# Tuning a minibinder against a GIY-YIG nuclease family protein

The binder covers a surface made of an exposed strand, a neighbouring helix and the N-terminal loop of its target, a GIY-YIG nuclease family protein from Caldilinea. Structures and effects alike are computed, not measured, with each effect reflecting how a prediction rates the interface.

Target sequence: MEALLTVPASQGSYILLLLSSHPCAVTVGRLGHLTVEPGWYLYVGSALGPGGLRSRLRHHLQPARRLHWHIDYLRRVCDLRAIWYVVDVERWEHRWAQTLIQMGTRILRSGFGASDCRCPSHGFFLAEKPSLSQFQQQLYHFFPGHPSFYELALTFDGCDSN

Starting binder, 75 residues: MRPRHTLYIPLSPEERAELRASPGVRIFVEDDFLVIEVDGDYDLGELDGAISSLNPRIAREARPFERRLRRARQQ

Predicted complex (target, then binder):
């Protein structure tokens, strides 16, 4: 995927933005039945292992044939539209999840993507497209040293070229 | 598919940024952030010029982004 060449192999944390246009349902491993409403889904993760952001995001951009994480089940029925990420050796995954909860963002399911932490969920739902600017404003209130965000938007292509 | 790459750099209350647009390169302010958007058939010279005209702190923050875009294009 050519888009991944701009994404560094450095350590970082990321948020996947998925869009569902149609209602459906999936079974998410041992979490069981999940109703998928039309709207936006956020999944918060980290890429601190070998290959960093590039390797982890490559997995999420490939078809969800190996159902390794809870998000893999959701990726089968939603379109990945964007990725928000930071380049940082510090893990931001849990602090981002906590910030989203503080903002009142609806969780998908208790325990979604959070099997190894105390966060209620790393998966969230919004009826409207989420704003990175608004999220960042909240983050900087809690964490003034938060690194700059990058966004990779996957649905803005050359179809509108002049 | 031609993805869009965006960098958000927080602005201090005292900082100003000049808006700039060319084919495939946009620099603007959204809320408290300077936003650099790059997509499509952007011109590397326009990107370099736009970043170089920013204040030094912001330009330094944007250089890793520019380097990755340049390297990816040369692949």
């Amino acid at each position: 995927m050519e888009a991944l060449l701009t994404v560094p192999a450095s350590q970082g944390s990321y948020i996947l933005l998925l869009l569902s246009s149609h209602p459906c349902a999936v079974t998410v491993g041992r979490l069981g039945h999940l109703t998928v409403e039309p709207g936006w889904y956020l999944y918060v993760g980290s890429a601190l292992g070998p290959g960093g952001l590039r390797s982890r995001l490559r997995h999420h951009l490939q078809p969800a044939r190996r159902l390794h994480w809870h998000i893999d089940y959701l990726r089968r029925v939603c379109d990945l539209r964007a990725i928000w990420y930071v380049v940082d050796v510090e893990r931001w995954e849990h602090r981002w999840a906590q910030t989203l909860i503080q903002m009142g963002t609806r969780i998908l399911r208790s325990g979604f993507g959070a099997s190894d932490c105390r966060c209620p969920s790393h998966g969230f739902f919004l009826a409207e497209k989420p704003s990175l600017s608004q999220f960042q404003q909240q983050l900087y209130h809690f964490f003034p040293g938060h690194p700059s965000f990058y966004e990779l938007a996957l649905t803005f292509d050359g179809c509108d070229s002049n | 598919m031609r993805p869009r790459h965006t960098l958000y750099i927080p602005l201090s209350p005292e900082e100003r940024a000049e808006l700039r647009a060319s084919p495939g390169v946009r620099i603007f302010v959204e809320d408290d952030f300077l936003v650099i958007e790059v997509d499509g058939d952007y011109d590397l010279g326009e990107l370099d010029g736009a970043i170089s005209s920013l204040n030094p702190r912001i330009a330094r923050e944007a250089r890793p982004f520019e380097r990755r875009l340049r390297r990816a294009r040369q692949q």

The binder's first strand pairs with target Phe149 to Ala153. Binder residues 30 to 33 face the target helix around Ser133, while the binder's second helix lies against target Tyr150 and the N-terminal loop.

## Step 1

Q: What do p.His5Asn, p.Phe33Ile and p.Arg68Ala do together?

A: Predicted affinity rises, and all three carry forward. On the first strand, Asn5 gives up histidine's packing on target Ala3 and Leu152 but hydrogen-bonds to target Thr6, a pairing that suits a small amide. Ile33, on the fourth strand, keeps target Gln136 and trades Gln137 and Tyr140 for Ser133. Helical Ala68 loses arginine's hydrogen bonds and touches only target Thr6. No single mutation can take the credit.

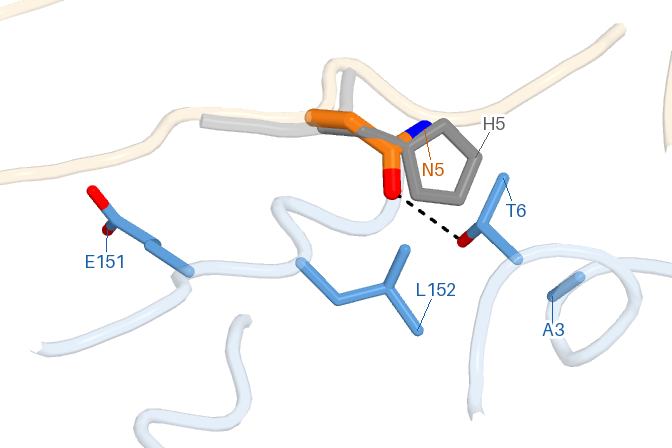
The p.His5Asn site, old side chain gray and new orange, with target Ala3, Thr6, Glu151 and Leu152 in blue. Only one of the repeated predictions is pictured each time, with dashes for its possible hydrogen bonds; the description keeps to bonds found in a majority of the models.

## Step 2

Q: How do p.Glu61Lys and p.Phe65Met fare in the second helix?

A: They bring a large predicted loss, with no reliable placement of the binder. Glu61 hydrogen-bonds to target Ser148, and Phe65 rests on target Tyr150. Replacing an acceptor with a donor, or a ring with a flexible chain, could undermine either contact.

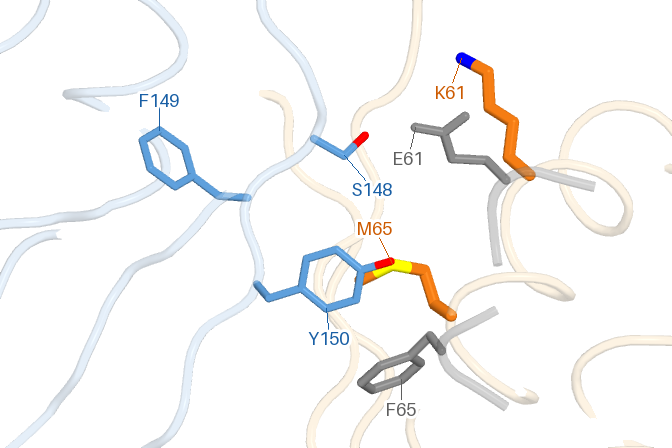
The p.Phe65Met and p.Glu61Lys variant laid onto the earlier pose, beside target Ser148, Phe149 and Tyr150.

## Step 3

Q: What happens with p.Arg2Lys and p.Gln75Ala, near the binder's ends?

A: Predicted affinity holds about level, so neither is kept. Arg2 only grazes target Leu5, and lysine finds no lasting partner. Ala75 touches Leu5 as glutamine does, suggesting that a short side chain suffices.

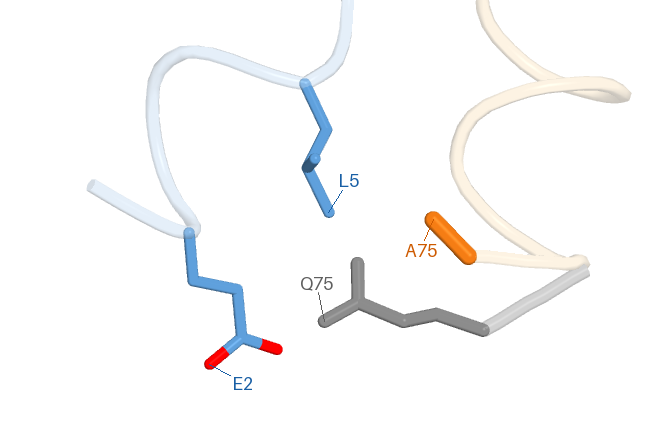
The p.Gln75Ala site with target Glu2 and Leu5.

## Step 4

Q: And p.Leu69Phe with p.Gln75Leu?

A: Predicted affinity falls sharply, and the binding mode becomes uncertain. Helical Leu69 only brushes target Thr6, while terminal Gln75 meets target Leu5. A bulky ring might disturb the helix's seating, but the contacts do not settle the cause.

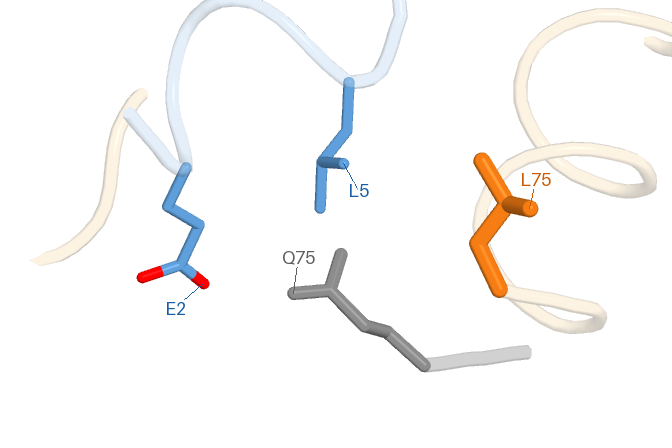
The p.Gln75Leu site with target Glu2 and Leu5.

## Step 5

Q: What follows from p.Asn5Gln and p.Ala68Glu?

A: The predicted loss is large. Gln5 preserves the hydrogen bond to target Thr6 and also reaches Leu152. Glu68 shifts from target Thr6 to Pro8, putting a charge against a nonpolar ring. That makes glutamate the likelier culprit, though it is not tested alone.

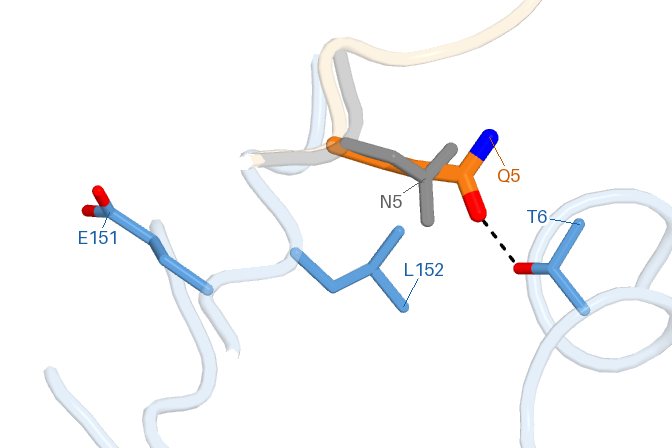
The p.Asn5Gln site with target Thr6, Glu151 and Leu152.

## Step 6

Q: How does the binder respond to p.Thr6Leu, p.Ile33Leu and p.Glu61Leu?

A: Predicted affinity drops steeply, leaving no dependable pose. Binder Thr6 pairs with target Glu151 through its backbone, and Ile33 sits against target Ser133 and Gln136. Leucine at 61 cannot reproduce glutamate's hydrogen bond to target Ser148, which is one possible cause among the three.

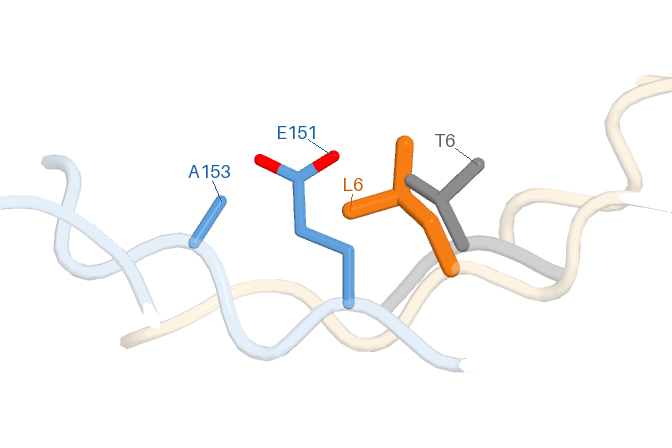
The p.Thr6Leu site with target Glu151 and Ala153.

## Step 7

Q: What about p.Arg2Ala with p.Ala68Glu?

A: A large predicted loss results, and the docking is unresolved. Arg2 hardly meets the target, whereas Ala68 lies against target Thr6. Glu68 also appears in step 5, strengthening the inference that an acid suits this spot poorly.

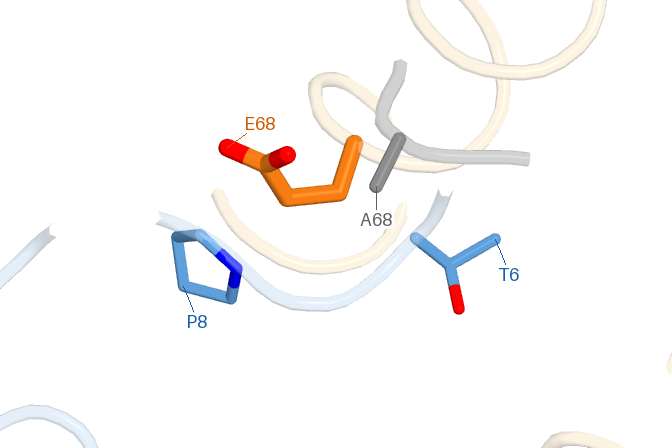
The p.Ala68Glu site with target Thr6 and Pro8.

## Step 8

Q: Where do p.Glu61Met and p.Phe65Trp lead?

A: To a heavy predicted loss and no trustworthy pose. Methionine removes the carboxylate that bonds to target Ser148, and tryptophan may be too large for phenylalanine's place on target Tyr150. Every Glu61 replacement so far accompanies a loss, always alongside other mutations.

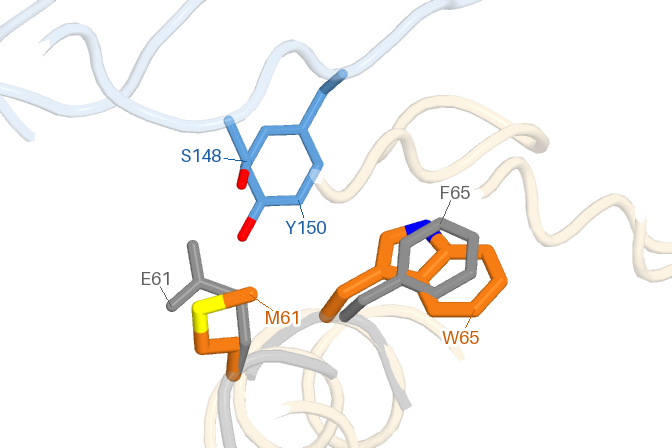
The p.Glu61Met and p.Phe65Trp variant laid onto the earlier pose, beside target Ser148 and Tyr150.

## Step 9

Q: What is the effect of p.Asp31Lys and p.Ala68Pro?

A: Predicted affinity falls a long way, and the binder has no clear position. Loop residue Asp31 hydrogen-bonds to target Ser133, which the longer, positive lysine may not manage. Proline could also kink the helix where Ala68 meets target Thr6.

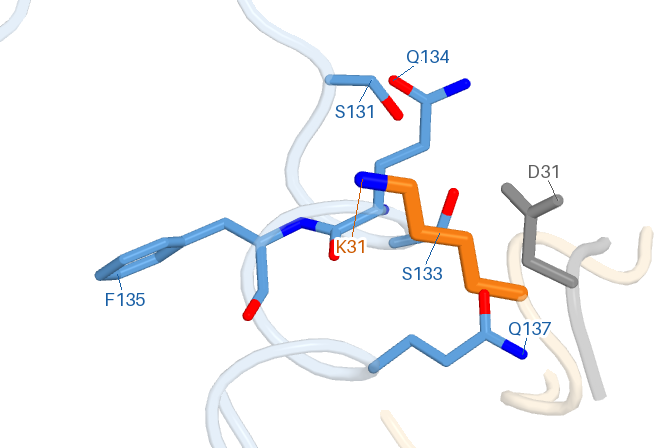
The p.Asp31Lys site laid onto the earlier pose, with target Ser131, Ser133, Gln134, Phe135 and Gln137.

## Step 10

Q: How do p.Arg4Lys and p.Pro10Leu play out on the first strand?

A: The prediction barely moves, and the best design so far stays. Lys4 keeps the backbone bond to target Ala153, which needs no particular side chain. Leu10 retains target Tyr140 but leaves Gln136. The hydrogen bond to target Ser133 passes from binder Asp31 to Glu30, perhaps an even trade.

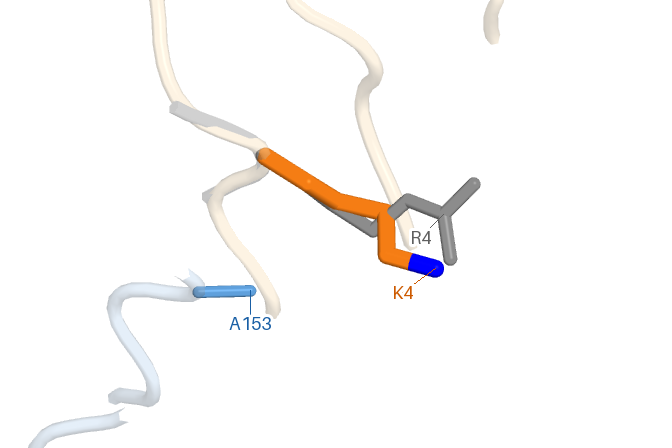
The p.Arg4Lys site with target Ala153.

## Step 11

Q: What comes of p.Asn5Ile and p.Tyr8Arg?

A: A large predicted loss. Ile5 reaches target Leu152 but cannot hydrogen-bond to target Thr6 through its side chain. Arg8, on the same strand, keeps backbone pairing and adds a bond to target Gln136. However, it loses tyrosine's packing on target Phe149 and Glu151 and its bonds to Glu151 and Ser148. A charged chain probably fills this partly nonpolar site less well than a ring.

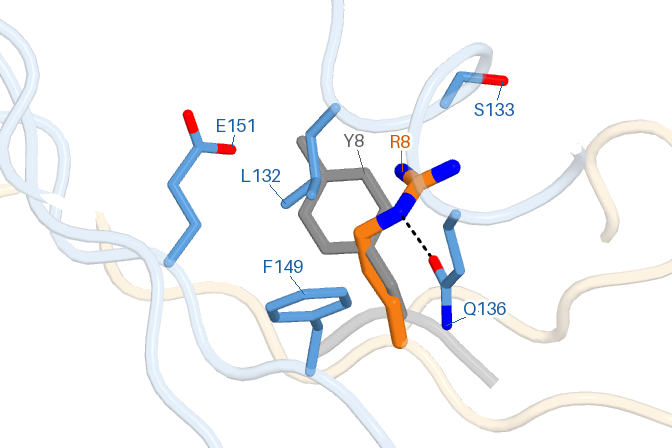
The p.Tyr8Arg site with target Leu132, Ser133, Gln136, Phe149 and Glu151.

## Step 12

Q: What do p.Tyr8Met, p.Pro10Tyr and p.Gln75Tyr change?

A: Predicted affinity falls, though less than in step 11. Met8 still packs against target Leu132, Ser133 and Phe149 but loses Glu151, suggesting that nonpolar bulk does only part of tyrosine's job. Tyr10 keeps target Tyr140 without Gln136, and Tyr75 leaves target Leu5, so these may contribute too.

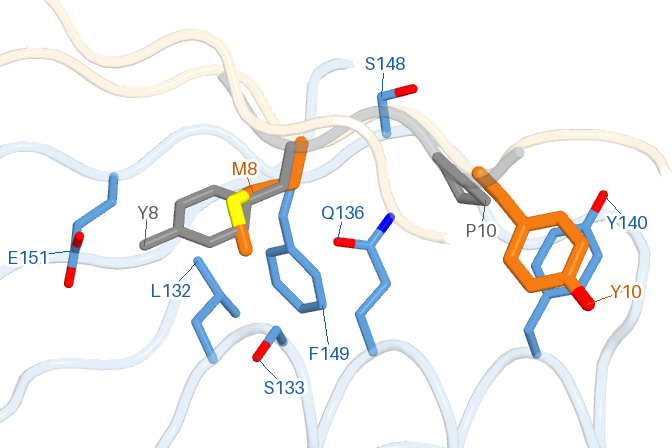
The p.Tyr8Met and p.Pro10Tyr sites with target Leu132, Ser133, Gln136, Tyr140, Ser148, Phe149 and Glu151.

## Step 13

Q: How do p.Glu30His and p.Ala72Gly compare with the best design so far?

A: The predicted loss is severe, and the pose is in doubt. Glu30, on the third strand, touches target Ser133, while Ala72 meets target Leu5 and Thr6. Histidine may fit poorly, and glycine both removes a packing methyl group and tends to loosen helices.

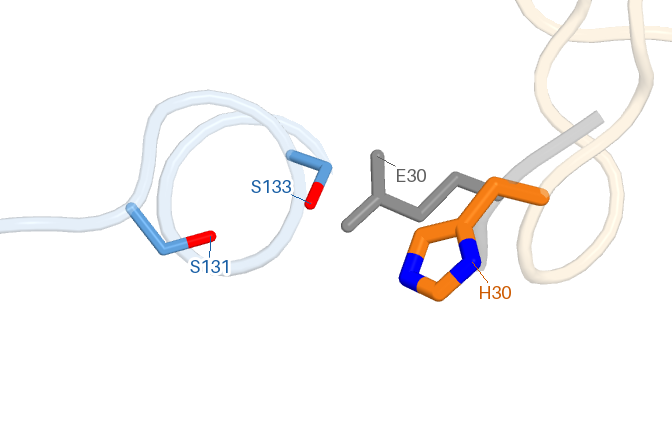
The p.Glu30His site with target Ser131 and Ser133.

## Step 14

Q: What if p.Asn5Met accompanies p.Tyr8Arg?

A: Predicted affinity plunges. Met5, like isoleucine, gains target Leu152 and forfeits the bond to target Thr6. Arg8 again loses packing on target Phe149 and Glu151. Steps 11 and 14 share both defects, so they cannot separate them.

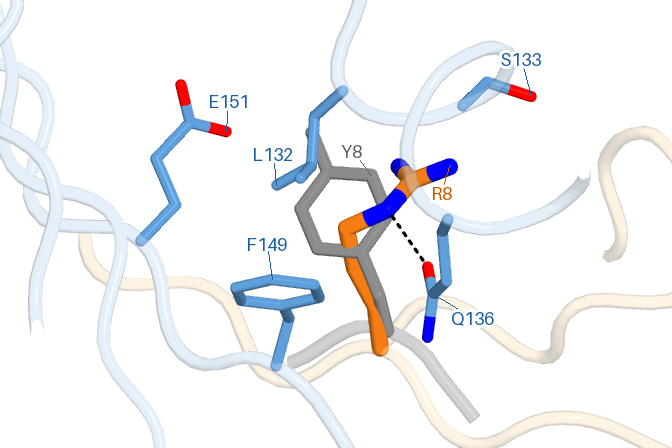
The p.Tyr8Arg site in this variant, with target Leu132, Ser133, Gln136, Phe149 and Glu151.

## Step 15

Q: What do p.Pro3Val and p.Thr6Ser do on the first strand?

A: They give a predicted gain, and both carry forward. Val3 keeps proline's contacts with target Ala3, Leu152 and Leu154, and Ser6 stays paired with target Glu151. Binder Arg2 now forms a backbone bond with target Thr155, Arg4 packs on Ala153, and Ile33 reaches Gln137. Valine suits strands better than proline and may let the pairing extend, though serine's share is unknown.

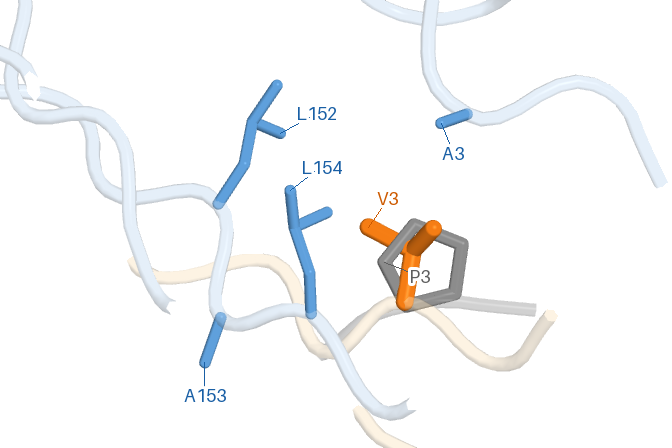
The p.Pro3Val site with target Ala3, Leu152, Ala153 and Leu154.

## Step 16

Q: What happens with p.Pro23Leu, in a loop, and p.Gly45Asp, in the first helix?

A: Predicted affinity falls sharply. Neither position has a lasting target contact before or after, though binder Tyr8 stops packing on target Glu151. The contacts explain little here, and an effect on the binder's fold is possible.

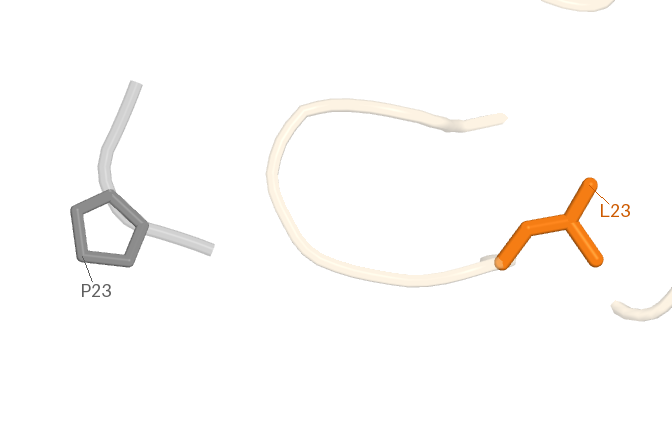
The p.Pro23Leu site with the old binder laid onto the new pose and no target residue near enough to draw.

## What the predictions favor

The best design comes from step 15 and carries p.Pro3Val, p.His5Asn, p.Thr6Ser, p.Phe33Ile and p.Arg68Ala. It shows a large predicted gain over the start and a confidently modelled interface.

Final binder: MRVRNSLYIPLSPEERAELRASPGVRIFVEDDILVIEVDGDYDLGELDGAISSLNPRIAREARPFERALRRARQQ

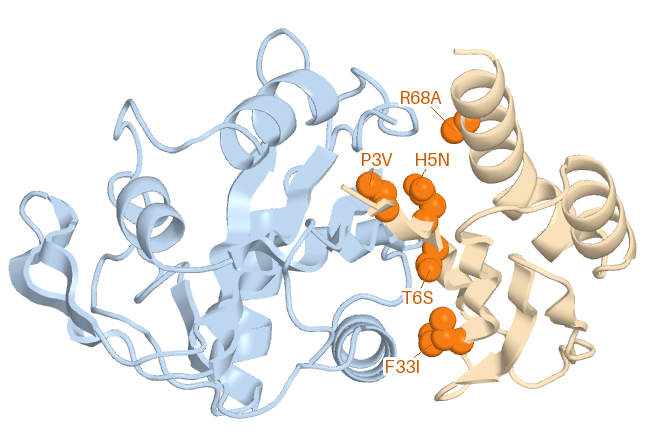
The final complex, target pale blue and binder pale orange, with side chains that differ from the start as orange spheres.

The predictions favor a binder strand whose residues 2, 4, 6 and 8 pair with the target's backbone from Thr155 to Phe149. Along it they favor a nonpolar, strand-forming residue at 3, a small amide at 5 facing target Thr6, and tyrosine at 8, which offers both ring packing and a bond to target Glu151.

Around that strand, the favored binder has Glu30, Asp31 and Ile33 against the target helix, Glu61 for target Ser148, Phe65 for target Tyr150, and alanines at 68 and 72 beside the target's N-terminal loop. Lysine at 2 or 4, leucine at 10 and alanine at 75 appear tolerated.

The predictions disfavor replacing Tyr8 or Glu61, putting glutamate or proline at 68, and assuming that positions away from the interface are free to change. Because every step combines mutations, each single-position preference remains an inference.